Engineer: The target is a BolA family transcriptional regulator from unclassified Leptospira, possibly just one domain of it.

Target sequence: MRTTRIKNLLTDNFSPSKMEIIDFTNEHRGHSGQDGSDETHIRLHIGGEVFEDLTLLESHRRIQDCLKAEFASGLHALEIHILK

Starting minibinder: RSRITMTLIIKSKKGFSEEDIEELVSDFKDPVLERIRVEREKGKKFKGVPKVEYKVTEDDDDEDSETILILRAVLEKQ

Structure prediction before any mutation:
């Protein structure tokens, strides 16, 4: 599952104090159920002490680097909300 | 003809400087290039060089409004 891989990657890299990963694929394409591997639209809420010392650019750069393989394997959309 | 769309949505209460946007656009090119590499291994062919475009959206009815930066790349297959 893509959401499980993302959870593990972000936990290992950021040790977040808050994290929510939402699959919203069905909100952006009619409810078709075409593929069993469709976690293509992910909304991420993430917060933790690590982000308090980083700029906006540094935070998003790290998250993107961490998840680059997911974009390569089929992630179409990622929404990032960094919680304070 | 099929297309691959990649989208990154970033929110900020302070907005985005021009320099931040330039760097975020540049950074998003790495995932786009990696996606192209993987698709080429599957035999897909793409036109041209990938472009990353952006849009900034703001809420005029603000209470605790946020600025939204939307980064988007469209990969057009041959």
């Amino acid at each position: 599952m893509r959401t499980t891989r993302i959870k593990n990657l972000l936990t290992d890299n950021f040790s977040p104090s808050k994290m929510e990963i939402i699959d919203f694929t069905n909100e952006h394409r009619g409810h078709s159920g075409q593929d069993g591997s469709d976690e293509t639209h992910i909304r991420l809420h993430i917060g933790g002490e690590v982000f308090e010392d980083l700029t906006l650019l540094e935070s998003h750069r790290r998250i993107q680097d961490c998840l680059k393989a997911e974009f390569a394997s089929g992630l179409h959309a990622l929404e990032i909300h960094i919680l304070k | 003809r099929s297309r691959i769309t990649m989208t990154l949505i970033i929110k900020s209460k302070k907005g985005f400087s021009e320099e931040d946007i330039e760097e975020l656009v540049s950074d998003f090119k790495d995932p786009v290039l990696e996606r192209i590499r993987v698709e080429r291994e599957k035999g897909k062919k793409f036109k041209g060089v990938p472009k990353v475009e952006y849009k900034v959206t703001e809420d005029d009815d603000d209470e605790d409004s946020e600025t939204i930066l939307i980064l988007r790349a469209v990969l057009e297959k041959q």

Analyst: Every structure and binding outcome here is a computational estimate, and none has been measured.

Engineer: The first step puts M6→L, I9→T, I10→L and K11→V into the binder's first strand. M6 touches target F71, I9 backbone-pairs with target L78 and I80, I10 meets target H60, and K11 forms a salt bridge with target E79. Good idea or bad?

Analyst: Good idea; predicted affinity rises. L6 and T9 keep those contacts, and L10 adds target I80. V11 gives up the bridge but backbone-bonds to target I80 and rests against H81. Longer strand pairing may explain the gain, though no mutation is isolated. This becomes the reference.

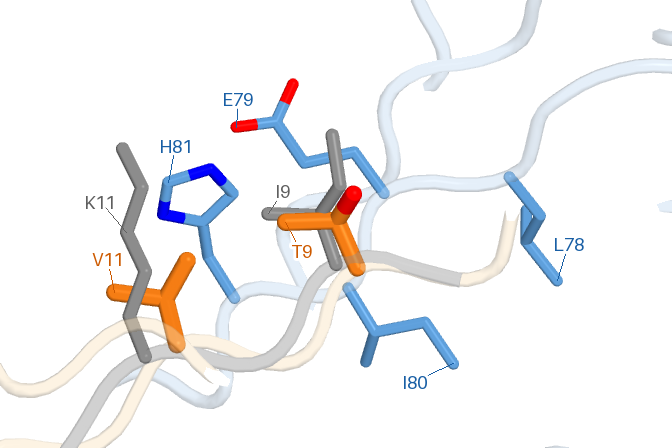
I9→T and K11→V beside target L78, E79, I80 and H81, with old side chains gray, new ones orange and target residues blue. Each close-up shows one of several predicted models, with close polar atoms joined by dashes; only those that persist from model to model count as bonds in the text.

Engineer: Next come L8→F, F28→Y, P31→G and E34→Q. L8 touches target Q64 and L78; in the binder's helix, F28 and P31 meet target F71, and E34 meets target A72. Would these raise or lower binding relative to the reference?

Analyst: Lower it sharply, by the prediction. F8 reaches target F71 and Q34 keeps A72, but Y28 and G31 hardly engage F71. Poorer nonpolar cover of that ring may be the cost.

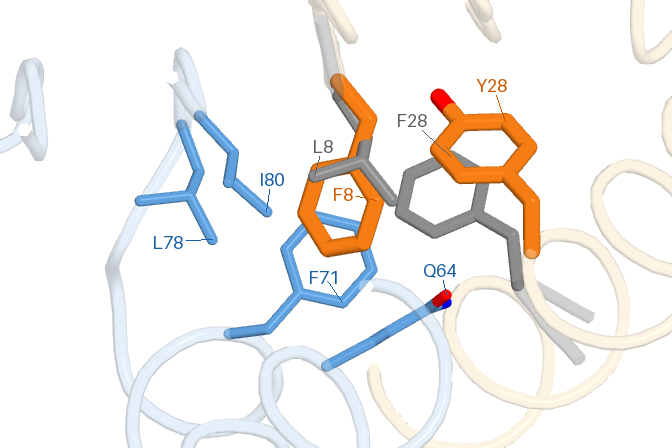
L8→F and F28→Y near target Q64, F71, L78 and I80.

Engineer: Suppose we swap in L6→I, L8→A, L10→Q and L24→I. Those leucines touch target F71, Q64 and L78, H60 and I80, and L57, respectively. Does the binder hold on differently?

Analyst: Yes, its predicted hold is far weaker, and no reliable complex emerges. Shrinking L8 and making L10 polar probably strip nonpolar surface from the strand.

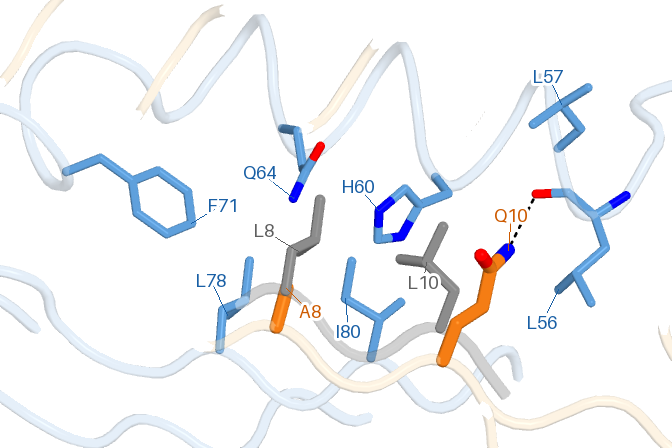
L10→Q and L8→A near target H60, Q64, L78 and I80.

Engineer: How do L8→I, V11→A, E23→R and F28→V look? L8 meets target Q64 and L78, V11 target I80 and H81, and F28 target F71, while E23 bridges to target R61.

Analyst: Poor; modelled binding deteriorates badly. I8 trades target Q64 for F71, A11 and V28 only graze the target, and R23 puts a positive charge beside target R61. Lost packing and repulsion could both contribute.

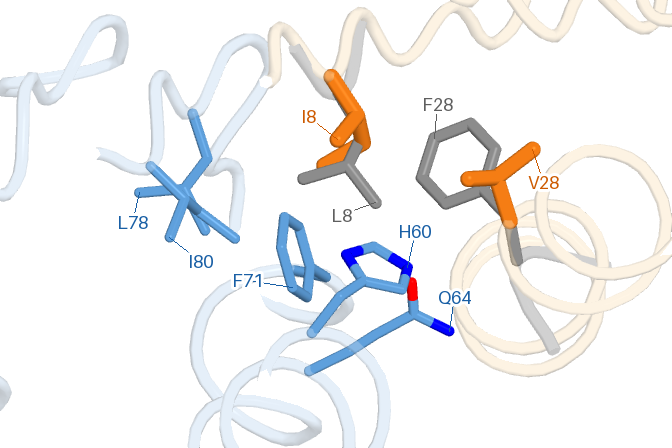
L8→I and F28→V near target H60, Q64, F71 and L78.

Engineer: Take T7→Y, L8→V, T9→Y and F16→V. T7 and T9 backbone-pair with target H76, L78 and I80, L8 touches target Q64 and L78, and loop residue F16 touches target L56 and H60. Do they weaken or strengthen binding?

Analyst: They weaken predicted binding greatly, leaving no trustworthy arrangement. The tyrosines might crowd the paired strands, while the valines offer less nonpolar surface.

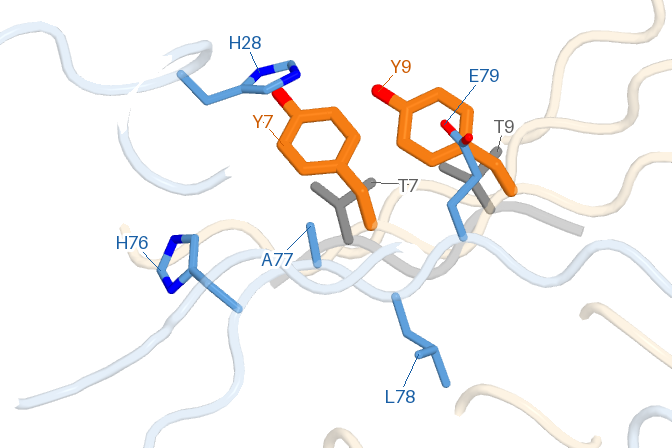
T7→Y and T9→Y beside target H76, A77, L78 and E79.

Engineer: What about D20→M, E63→G, I68→V and E76→P? Only helix residue D20 has a steady contact, with target L57. Good idea or bad?

Analyst: Neither, really. Predicted binding holds steady, so the reference stays. M20 covers target L56 and L57, a natural match for methionine, but the set brings no net gain.

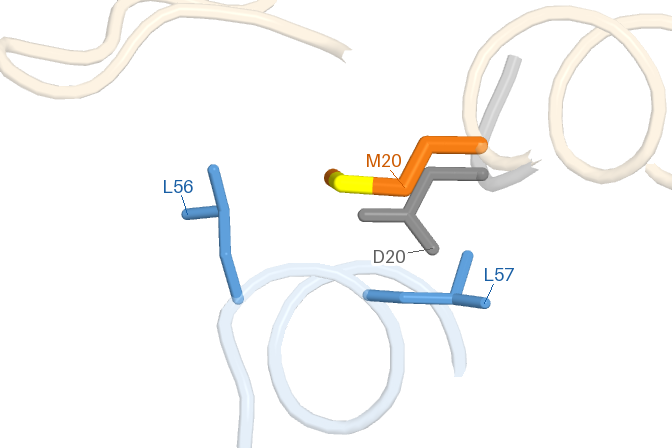
D20→M beside target L56 and L57.

Engineer: Would L8→F, T9→Y, E23→D and D27→Y raise or lower binding? L8 touches target Q64 and L78, T9 pairs with the target strand, and both acids bridge to target R61.

Analyst: The prediction is much lower. Y9 keeps the pairing and Y27 hydrogen-bonds to target R61, but both bridges vanish. F8 spreads to target H60 and F71 while binder F28 loses F71, so the added bulk may displace a useful neighbor.

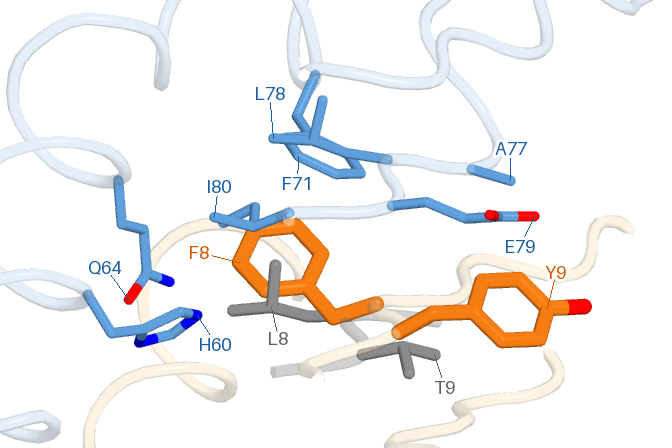
L8→F and T9→Y near target H60, Q64, F71, L78 and E79.

Engineer: Does the hold change with T5→N, V11→Y, S12→D and R35→N? T5 skims target H76, V11 meets target I80 and H81, and S12 touches target L56. R35 touches or hydrogen-bonds to target F71, A72 and G74 through H76.

Analyst: Not really; it is predicted to be much as before, and the reference stands. N5, Y11 and D12 keep their positions' contacts. N35 retains just the bond to target F71's backbone, suggesting arginine's wider reach is dispensable.

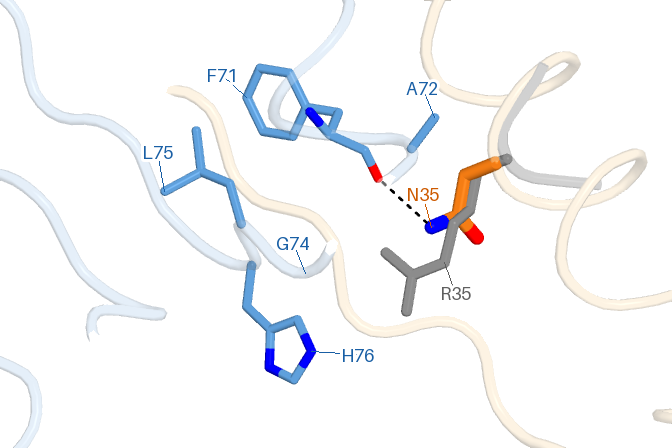
R35→N near target F71, A72, G74, L75 and H76.

Engineer: How about L6→T, T9→K, V11→A and E34→W? L6 touches target F71, T9 and V11 pair with the target strand, and E34 touches target A72.

Analyst: Poor: computed binding falls steeply, with no dependable placement. Threonine and alanine offer less nonpolar surface, and alanine favors strands less than valine, which could loosen the pairing.

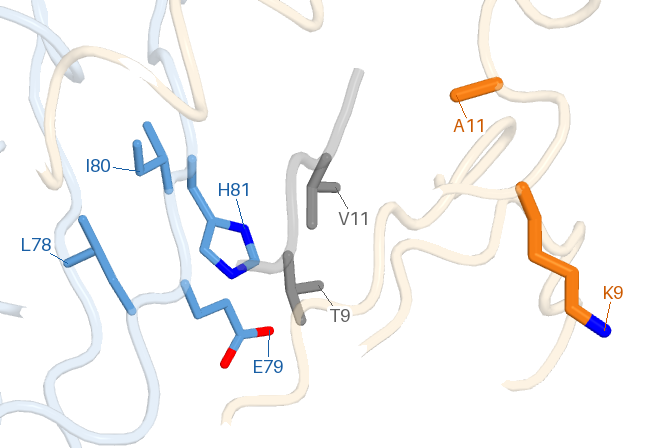
T9→K and V11→A laid onto the reference's pose, beside target L78, E79, I80 and H81.

Engineer: Do L10→A, D20→E, E23→N and D27→N weaken or strengthen binding? L10 touches target H60 and I80, D20 touches target L57, and E23 and D27 bridge to target R61.

Analyst: Neither; predicted binding is steady, and we keep the reference. A10 and E20 make only faint contact. N27 hydrogen-bonds to target R61, binder D30 takes over the bridging, and binder L24 reaches target H60. Those neighbors may be compensating.

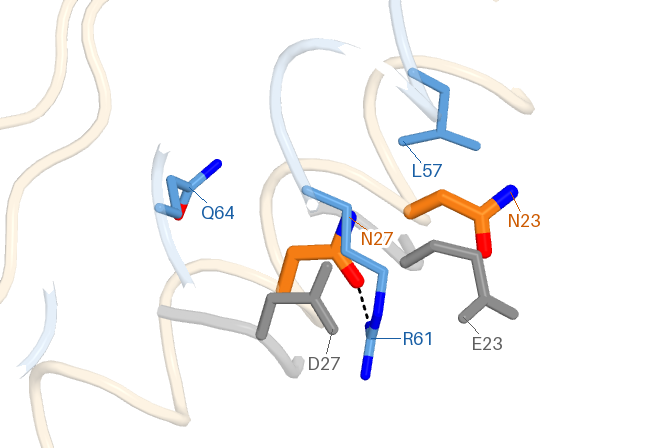
D27→N and E23→N near target L57, R61 and Q64.

Engineer: Now R1→G, T5→V, K14→E and K29→L. T5 brushes target H76, and the rest have no steady contact. Good idea or bad?

Analyst: Good idea; expected affinity rises, making this the reference. V5 still brushes target H76 and E14 grazes target L56. The contacts don't explain the gain.

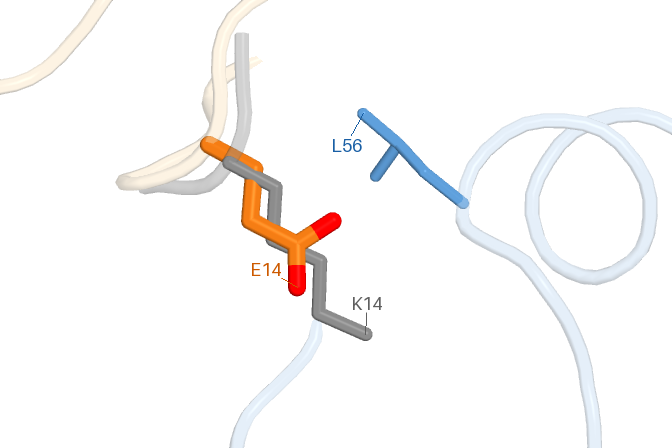
K14→E near target L56.

Engineer: Against that reference, would L10→Q, E23→Q, L24→Y and F28→W raise or lower binding? L10 meets target H60 and I80, E23 bridges to target R61, L24 meets target L57, and F28 meets target F71.

Analyst: Lower it drastically, the prediction says, with no credible complex. Since alanine is tolerated at 10, glutamine's polarity may matter more than lost packing. The larger rings could also crowd the interface.

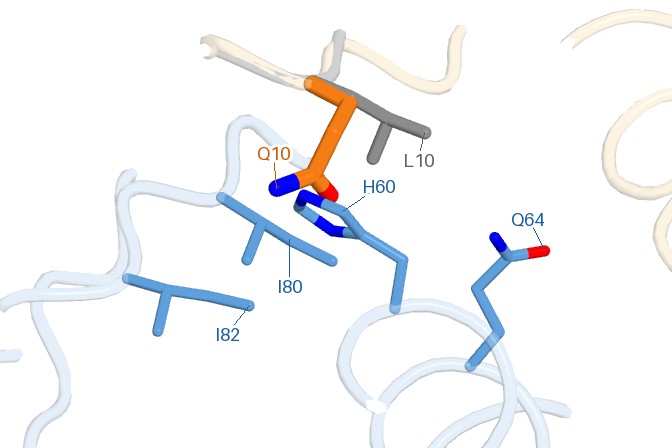
L10→Q laid onto the reference's pose, near target H60, Q64, I80 and I82.

Engineer: Is the hold different with L8→F, E14→K, F16→L and E34→D? L8 touches target Q64, L78 and I80, F16 touches target L56, E14 skims it, and E34 meets target A72.

Analyst: Yes, much of the modelled hold goes. L16 keeps its contact, but F8 loses target Q64, K14 loses L56, and D34 scarcely reaches A72. Phenylalanine at 8 recurs in poor variants, hinting at a shape mismatch, though it never comes alone.

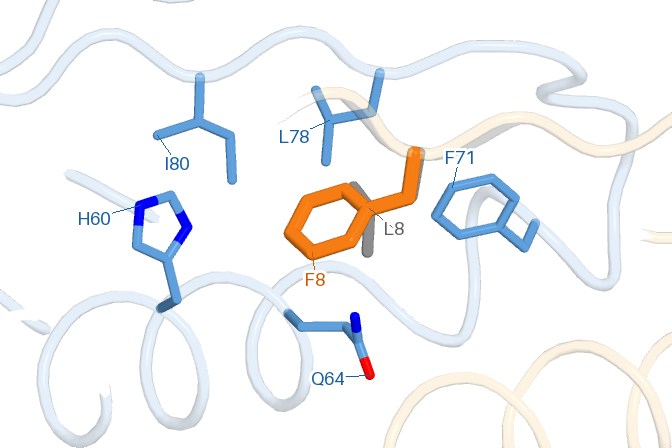
L8→F near target Q64, F71, L78 and I80.

Engineer: How do L6→R, L8→Y, L10→E and F16→I look? The leucines cover target F71, Q64, L78, H60 and I80, and F16 touches target L56.

Analyst: Poor; predicted binding drops heavily and the binder's placement is uncertain. Burying charges against this largely nonpolar surface would plausibly be costly.

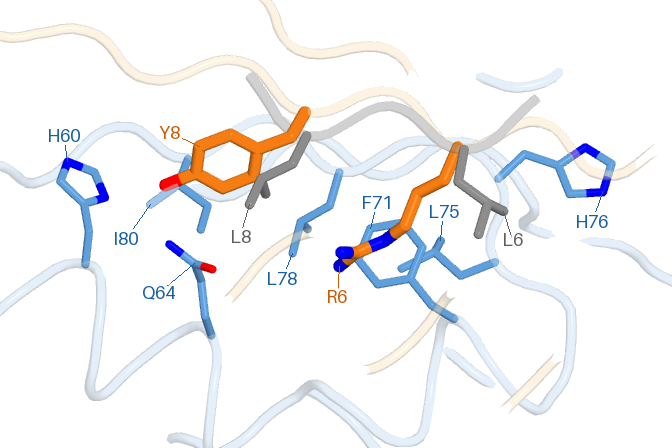
L8→Y and L6→R laid onto the reference's pose, near target Q64, F71, H76 and L78.

Engineer: Do V11→F, D20→M, P31→T and V49→P weaken or strengthen binding? V11 meets target I80 and H81, D20 target L57, and P31 target F71. V49 has no steady contact.

Analyst: They strengthen predicted binding, and this becomes the reference. F11 keeps the backbone bond and lies against target H81, M20 spans target L56 and L57, and T31 adds target K68. Better packing may help, but M20 and a ring at 11 each appear in earlier neutral steps, so the credit is unclear.

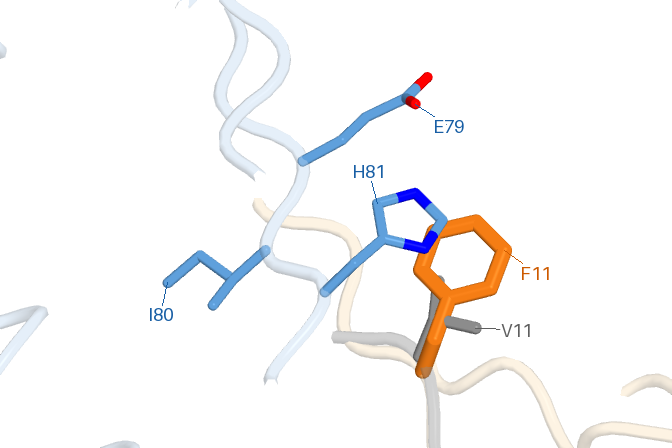
V11→F beside target E79, I80 and H81.

Engineer: Consider L10→E, F11→P, E14→F and E23→D. L10 touches target H60 and I80, F11 backbone-bonds to that I80, E14 skims target L56 and K84, and E23 bridges to target R61. Good idea or bad?

Analyst: Bad idea; predicted binding plunges, and no convincing complex forms. Proline lacks the amide hydrogen used in strand pairing, and E10 would put charge beside target I80. Either could be responsible.

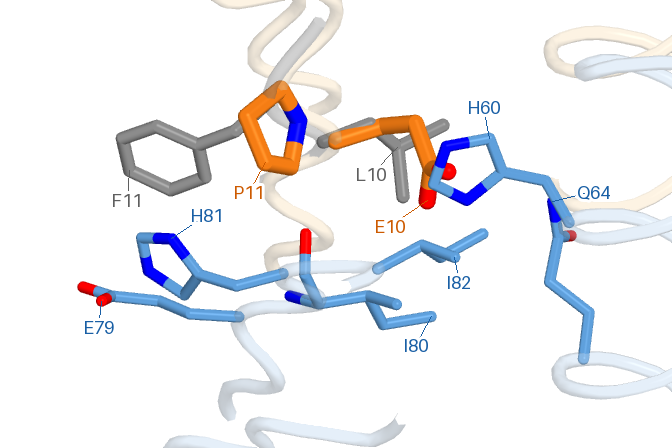
F11→P and L10→E laid onto the reference's pose, near target H60, E79, I80 and H81.

Engineer: Would L8→N, F11→V, E23→Q and V38→A raise or lower binding? L8 touches target Q64, L78 and I80, F11 meets target I80 and H81, E23 bridges to target R61, and V38 grazes target A72.

Analyst: Lower it, by the prediction. V11 keeps its contacts, A38 settles against target A72, and Q23 hydrogen-bonds to target R61. N8 bonds to target Q64 but loses L78 and I80, and that polar link probably cannot replace the nonpolar packing.

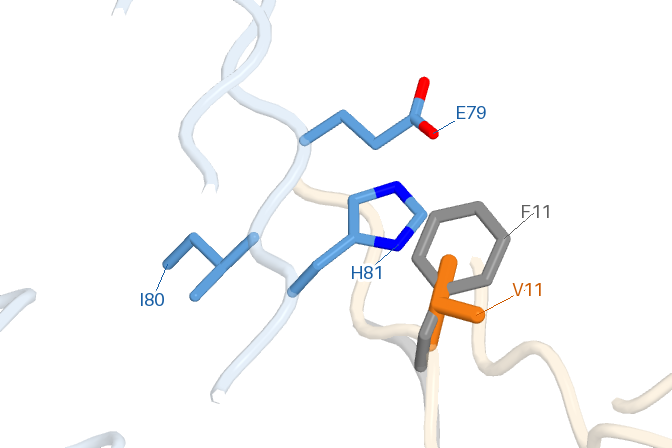
F11→V beside target E79, I80 and H81.

Engineer: Which design is best overall?

Analyst: The one combining the steps that introduce L10, E14 and F11, with all their accompanying mutations. Its interface is modelled with confidence, and it is predicted to bind far better than the start.

Its sequence: GSRIVLTLTLFSKEGFSEEMIEELVSDFLDTVLERIRVEREKGKKFKGPPKVEYKVTEDDDDEDSETILILRAVLEKQ

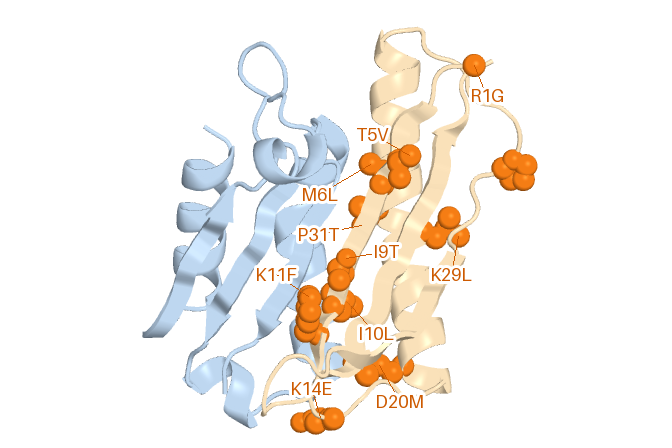
The whole final complex, with the target pale blue, the binder pale orange and side chains that differ from the start as orange spheres.

Engineer: What does this target want from a binder?

Analyst: The predictions favor a strand whose backbone, at binder positions 7, 9 and 11, pairs with target H76, L78 and I80. Threonine suits 7 and 9, and valine or an aromatic ring suits 11. They favor leucine at 8 against target Q64, L78 and I80, since every variant replacing it fares worse, and nonpolar residues at 6 and 10.

Around the strand, they favor nonpolar F16, M20 and L24 over target L56 and L57, and F28 with T31 against target F71. Acids at 23 and 27 complement target R61, though asparagines are tolerated when binder D30 supplies a bridge. Position 35 reaches target F71's backbone with arginine or asparagine.

They disfavor polar or charged residues at 6 and 10, alanine or proline at 11, tyrosine or lysine at 9, positive charge beside target R61, and replacing F28. Each of these is inferred from mutations made in groups.